Our target is uL24, a protein of the large ribosomal subunit, from Buchnera aphidicola subsp. Acyrthosiphon pisum.

Here is its sequence: MALKLRRNDSVVILTGKDKGKTGIIKNILSLNQVIVKGLNLIKKHQKPVPSQNKSGGIIEKEAPIHISNIAILNPESNKADRIGFRFEEGRKVRFFKSTGKTIQ

And here is our starting nanobody: QVQLQESGGGLVQPGGSLRLSCAASGFTLSDGYSSWVRQAPGEGREWVSTILGSDGETYYADSVEGRFTIARDNVKNTLYLLMDSLKSDDTAVYYCARTDEEDDGELKFYWGQGTQVTVSS

Backbone model:
């Protein structure tokens, strides 16, 4: 199954402590794991890495979120939507299924 | 041609340690995201760890956090997984994986052939 989400997509969290919150995909870690900026924050002890100017200590870091727990956010409805595919001018593009509008 | 070859698997007792290696050719590891994924008998593939491109930020599945370390040697173009405090639940075939983003934003995934890790008393 191909991953429908892309980096920089607006998404809404479907489950857990952040349910209903929205955010922007920062990283795609795998076929089924993403990082959403500012969400799913955890406290993590980071070891010092002097060669990279990392002093260590306790930091807040986005933890991975499984794609089954998020959905694309439709900006018109401000609700979770589904992604469809179609061709426009010979290029495969994504579109919001509820409105038919192309996802930029 | 993109190629990934894993090595370093084997039989180890619970509490033991292993270092897996993944030799990469046809691309530079630091140009993208590199991952370890594992598959236990009769189960689906489970994401283990990812190291990001040039900044080297690392992420781990909850099941391995604190026990496994992902690392990259940019000179040898080799990805590593240092596994400590191994448990029987870690028994699996371990795959080195690569994710590339195409110009249109589409993601492309590459896998090696895998290396068997067996944790048994």

We number each chain sequentially, without an antibody scheme. The site on the target follows a strand at N27 and I28 into a loop at L29, S30 and L31. It also includes hydrophobic L3, I35 and P64, and positively charged R6, R7 and K61.

Every structure and binding outcome here comes from computation, and none from measurement. We compare each mutant with the parent, our best design at that point.

## Mutant 1

We begin with E57W in CDR2 and G105D in CDR3, and the predicted effect is strongly negative. In the parent, E57 forms a salt bridge with target K61, and the G105 backbone hydrogen-bonds to target R6. The mutant cannot be placed reliably, so lost charge pairing or lost glycine flexibility are only possible explanations.

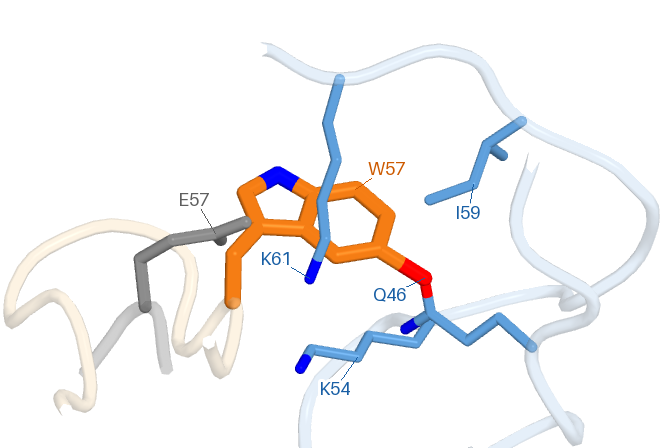
E57W near target Q46, I59 and K61, with the old side chain gray, the new one orange and target residues blue. Here and below, any dashes link polar atoms that lie close in one sampled model; a bond that most other predictions lack is treated as absent in the text.

## Mutant 2

T99I and D103E, both in CDR3, are predicted to be helpful. Neither position had a steady partner, but I99 now touches target S30, although binder S35 loses its hydrogen bond to the target L29 backbone. Isoleucine may fill the space better, but we cannot separate the mutations. Both carry forward.

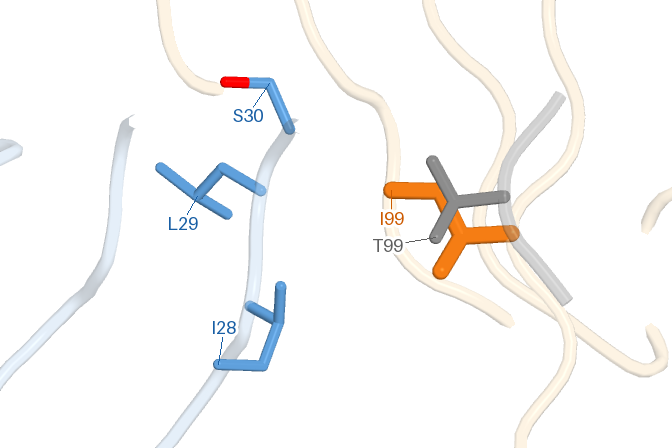
T99I beside target I28, L29 and S30.

## Mutant 3

With T58D and Y59N in CDR2, the modelled interaction gets weaker. Position 58 keeps its backbone hydrogen bond to target K61. But where Y59 spans target L29, I35, K61 and P64, asparagine reaches only L29, and binder E57 loses its salt bridge. This patch seems to suit a broad ring.

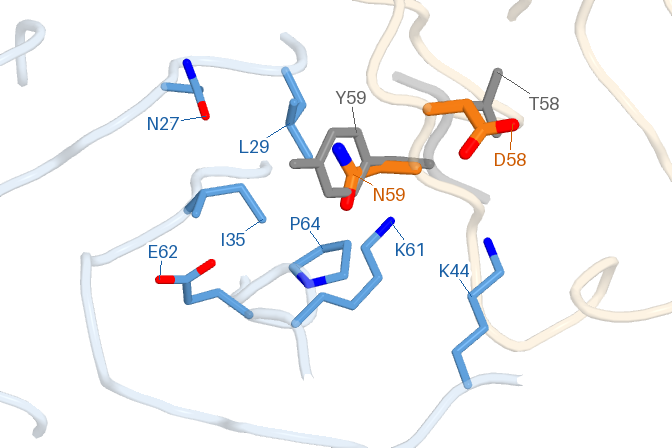
Y59N and T58D with target L29, I35, K61 and P64.

## Mutant 4

Next come D100A and L107I in CDR3, whose predicted effect is positive. Position 100 has no steady partner before or after, and isoleucine, like leucine, rests against target L3 and I28. The contacts don't explain the gain. This becomes our parent.

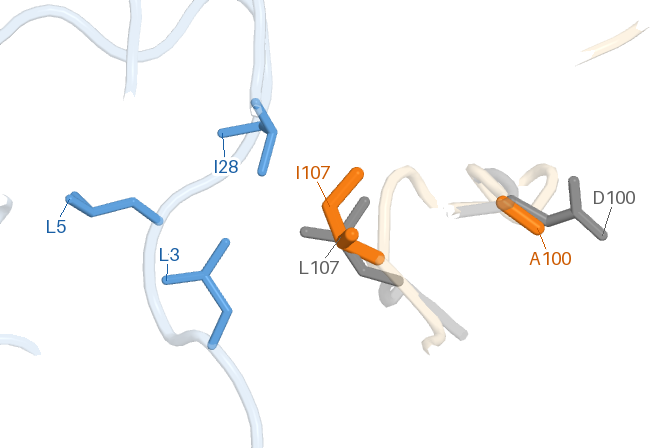
L107I and D100A with target L3, L5 and I28.

## Mutant 5

Y59H in CDR2 and I107V in CDR3 are predicted to be harmful. Histidine gives up target P64, valine gives up target L3, and binder E57 separates from target K61. Both replacements are smaller and probably lack the necessary reach.

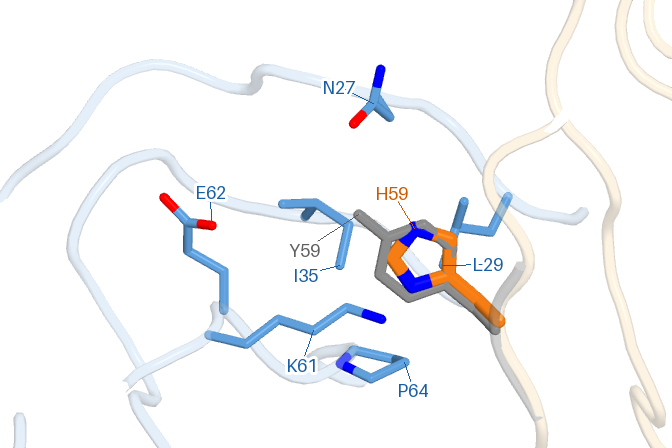
Y59H near target L29, I35, K61 and P64.

## Mutant 6

What about E102G and K108I in CDR3? They are predicted to be neutral. Neither position engages the target steadily in either design, which may be why removing these charges matters little. We keep the parent.

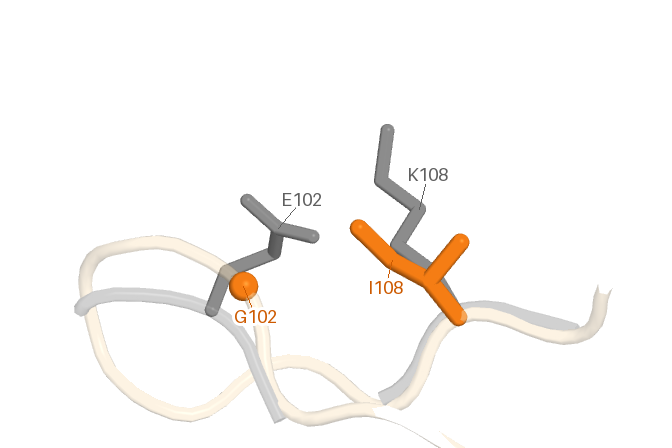
E102G and K108I, with no target residue close enough to draw.

## Mutant 7

For I99A and E101L in CDR3, the modelled interaction gets much weaker. In this parent, I99 lies against target L29 and E101 pairs with target R7. Alanine removes hydrophobic bulk, and leucine cannot form a salt bridge. Either could matter, but the mutant's position is too uncertain to show new contacts.

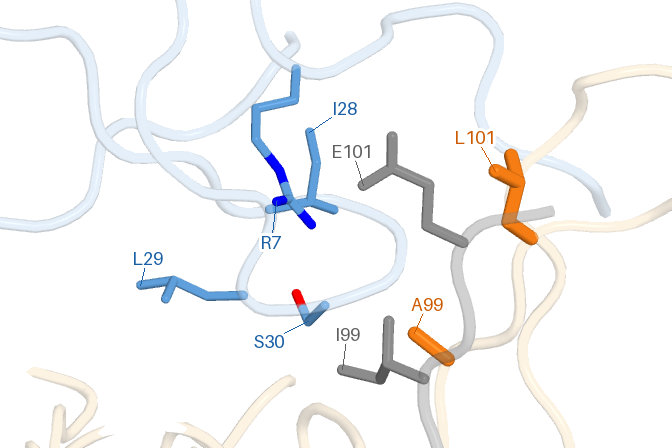
I99A and E101L with target R7, I28, L29 and S30.

## Mutant 8

T50W and E57Y in CDR2 are predicted to be highly deleterious. The parent's T50 nestles against target L29 and hydrogen-bonds to its backbone. Tryptophan may be too large there, while tyrosine removes the charge facing target K61. No dependable arrangement emerges to check either idea.

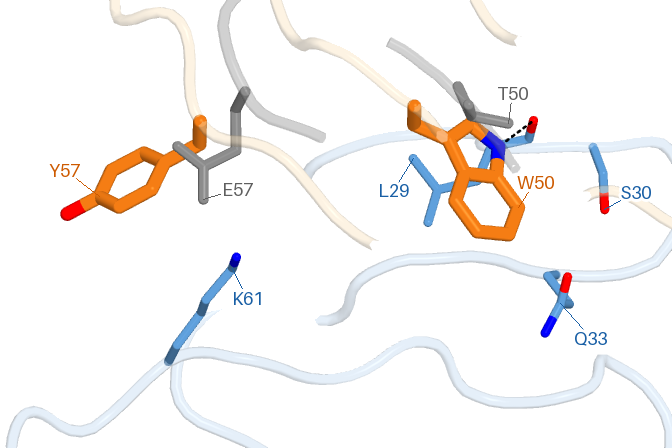
T50W and E57Y with target L29, S30, Q33 and K61.

## Mutant 9

Now we combine the reversion I107L with F109L in CDR3, and the predicted effect is strongly negative. Position 107 keeps its partners. F109 covers target S30 and L31, whereas leucine holds only L31, and framework W111 loses its own contact with that residue. Binder I99 also shifts from target L29 to S30. The ring may help organize this region.

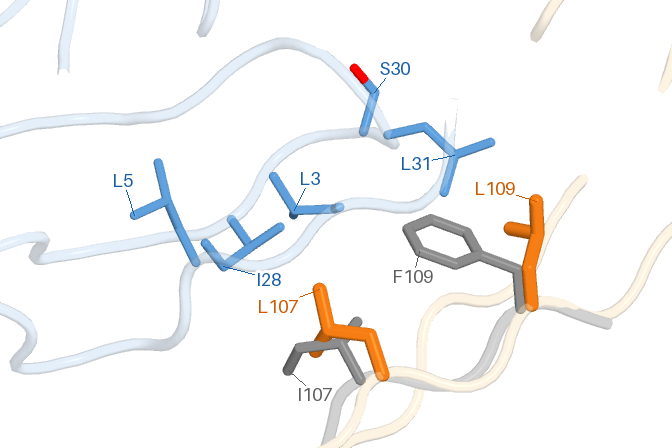
I107L and F109L with target L3, I28, S30 and L31.

## Mutant 10

D104I and F109M in CDR3 are predicted to be deleterious. Position 104 loses its backbone hydrogen bond to target R6 and only grazes target R91 and K92, though binder G105 picks up that bond. Methionine misses target S30, and binder W111 again leaves target L31. A flexible chain seems a poor substitute for the ring.

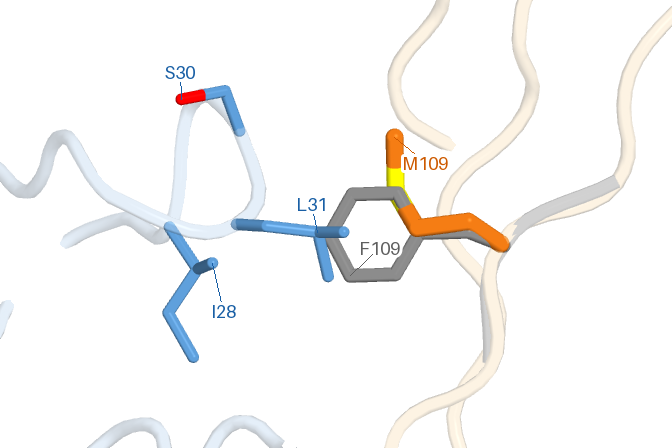
F109M beside target I28, S30 and L31.

## Mutant 11

With S35Y in CDR1 and D104K in CDR3, the modelled interaction gets far weaker. Serine only brushes target L29; tyrosine reaches target S30, while binder F109 loses that contact and binder I107 loses target I28. That suggests crowding. Position 104 also loses its bond to target R6, and its new positive charge may suit this basic surface poorly.

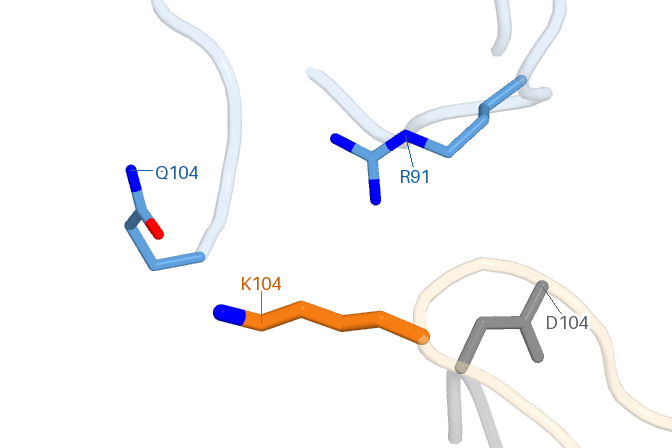
D104K with target R91 and Q104.

## Mutant 12

T50I in CDR2 and F109V in CDR3 are predicted to be very harmful. Isoleucine lacks the hydroxyl that bonds to the target L29 backbone, and valine lacks the ring covering target S30 and L31. Both are plausible costs, though we have no trustworthy model of this complex.

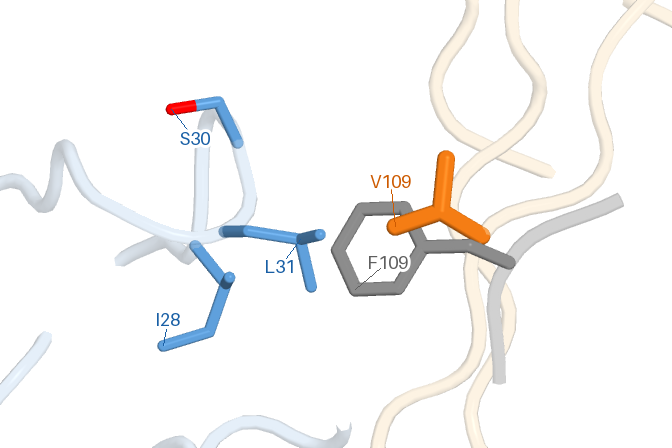
F109V near target I28, S30 and L31.

## Mutant 13

Y33N in CDR1 and E102L in CDR3 are predicted to be beneficial. Tyrosine leans on target N27 and hydrogen-bonds to it. Asparagine instead bonds to the backbone of target I28, while binder L52 gains contact with target N27. Position 102 still has no steady partner. A short amide plausibly suits this strand, though neither mutation is tested alone. We adopt both.

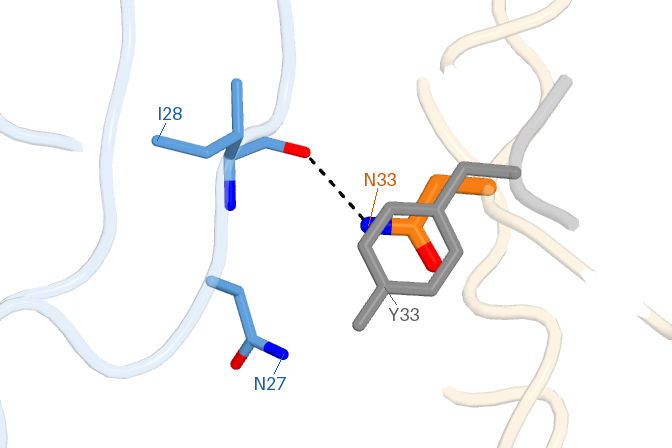
Y33N beside target N27 and I28.

## Mutant 14

For L52S in CDR2 and G105E in CDR3, the predicted effect is sharply negative. Serine scarcely reaches target N27, where leucine rested. Position 105 gains a backbone hydrogen bond to target R6 as binder D104 loses one, and binder E106 pairs with target K92. Meanwhile, binder Y59 and I107 lose target P64 and L3, respectively. The new polar contacts apparently cannot replace the lost packing.

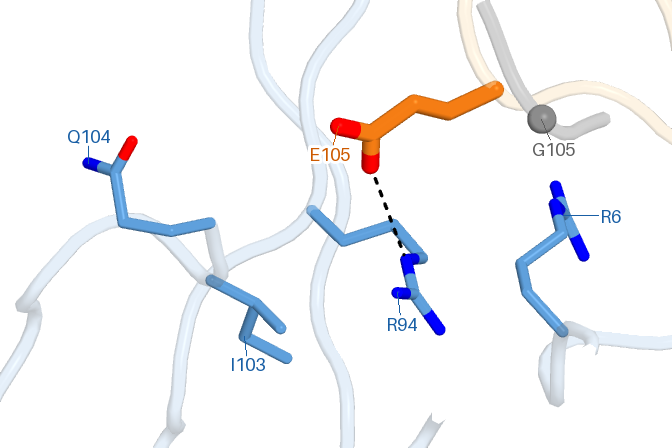
G105E with target R6, R94, I103 and Q104.

## Mutant 15

D55G in CDR2 and F109L in CDR3 make the modelled interaction weaker. Position 55 has no steady partner either way, while leucine again keeps target L31 and loses S30. That repetition points toward the missing ring, although glycine could also loosen CDR2.

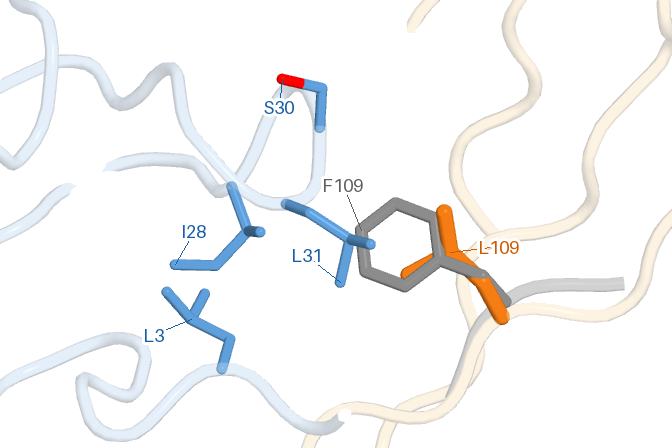
F109L with target L3, I28, S30 and L31.

## Mutant 16

E57W in CDR2 and I99Y in CDR3 are predicted to be severely deleterious. Tryptophan spreads over target Q46, I59 and K61 but forfeits the salt bridge. The parent's I99 touches target I28 and L29, whereas tyrosine retains only I28. Extra surface seems not to compensate for charge and fit.

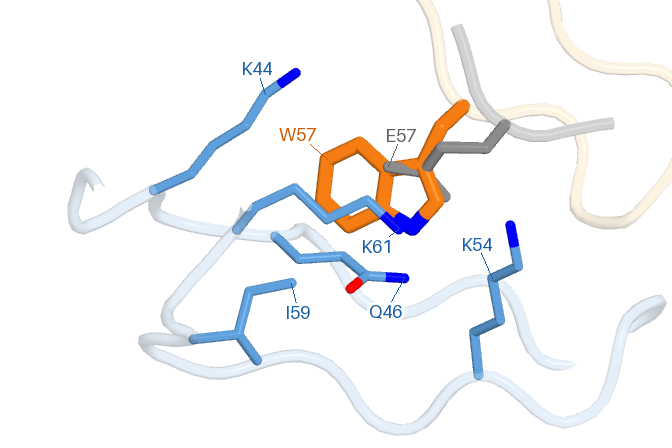
E57W near target Q46, I59 and K61.

## Mutant 17

With S35F in CDR1 and T50V in CDR2, the modelled interaction gets much weaker. Valine, similar in shape to threonine, still touches target L29 but loses the hydrogen bond to its backbone. Phenylalanine reaches target S30, while binder W47 loses target L29 and binder L52 loses target N27. Crowding and the missing hydroxyl may both contribute, and the parent stands.

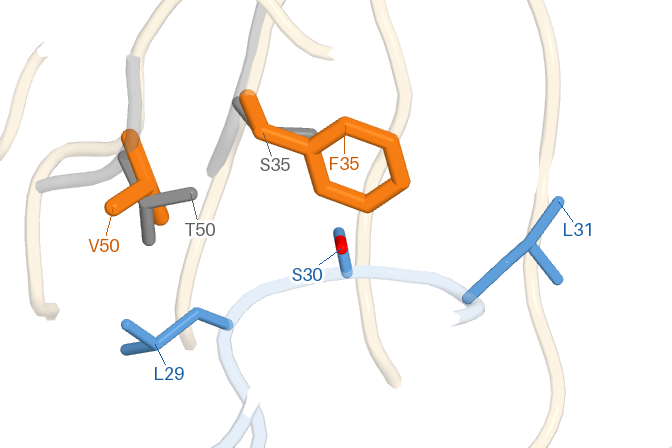
S35F and T50V with target L29, S30 and L31.

## What the predictions favor

Our best design is mutant 13, carrying Y33N, T99I, D100A, E102L, D103E and L107I. Its modelled interaction is far stronger than the starting nanobody's.

Here is its sequence: QVQLQESGGGLVQPGGSLRLSCAASGFTLSDGNSSWVRQAPGEGREWVSTILGSDGETYYADSVEGRFTIARDNVKNTLYLLMDSLKSDDTAVYYCARIAELEDGEIKFYWGQGTQVTVSS

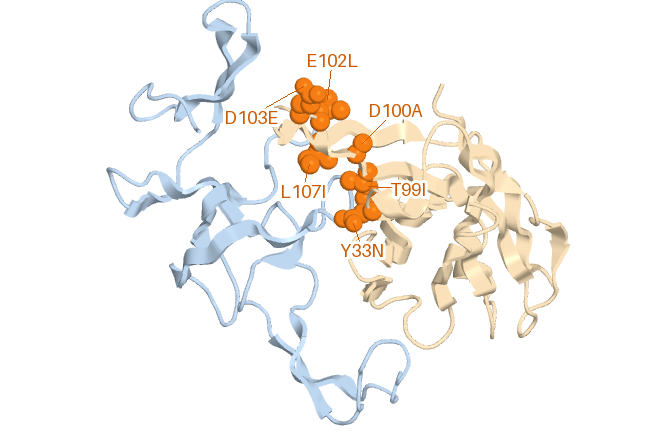
The final complex, with the target pale blue, the binder pale orange and side chains that differ from the start as orange spheres.

So what does this target want? Our mutations come in pairs, so single-position preferences remain inferences. The predictions favor hydrophobic cover around target I28 to L31: aromatic rings at binder positions 59 and 109, isoleucines at 99 and 107, and leucine at 52 against target N27. Framework W47 and W111, never varied here, complete that surface.

They also favor short polar side chains, binder N33 and T50, that hydrogen-bond to the target backbone. Acidic E57 and E101 meet target K61 and R7, while the binder's D104 backbone holds target R6.

They disfavor bulky rings at binder positions 35 and 99, losing the hydroxyl at 50, shrinking 52, 59, 99, 107 or 109, and giving up the acids at 57, 101 or 104.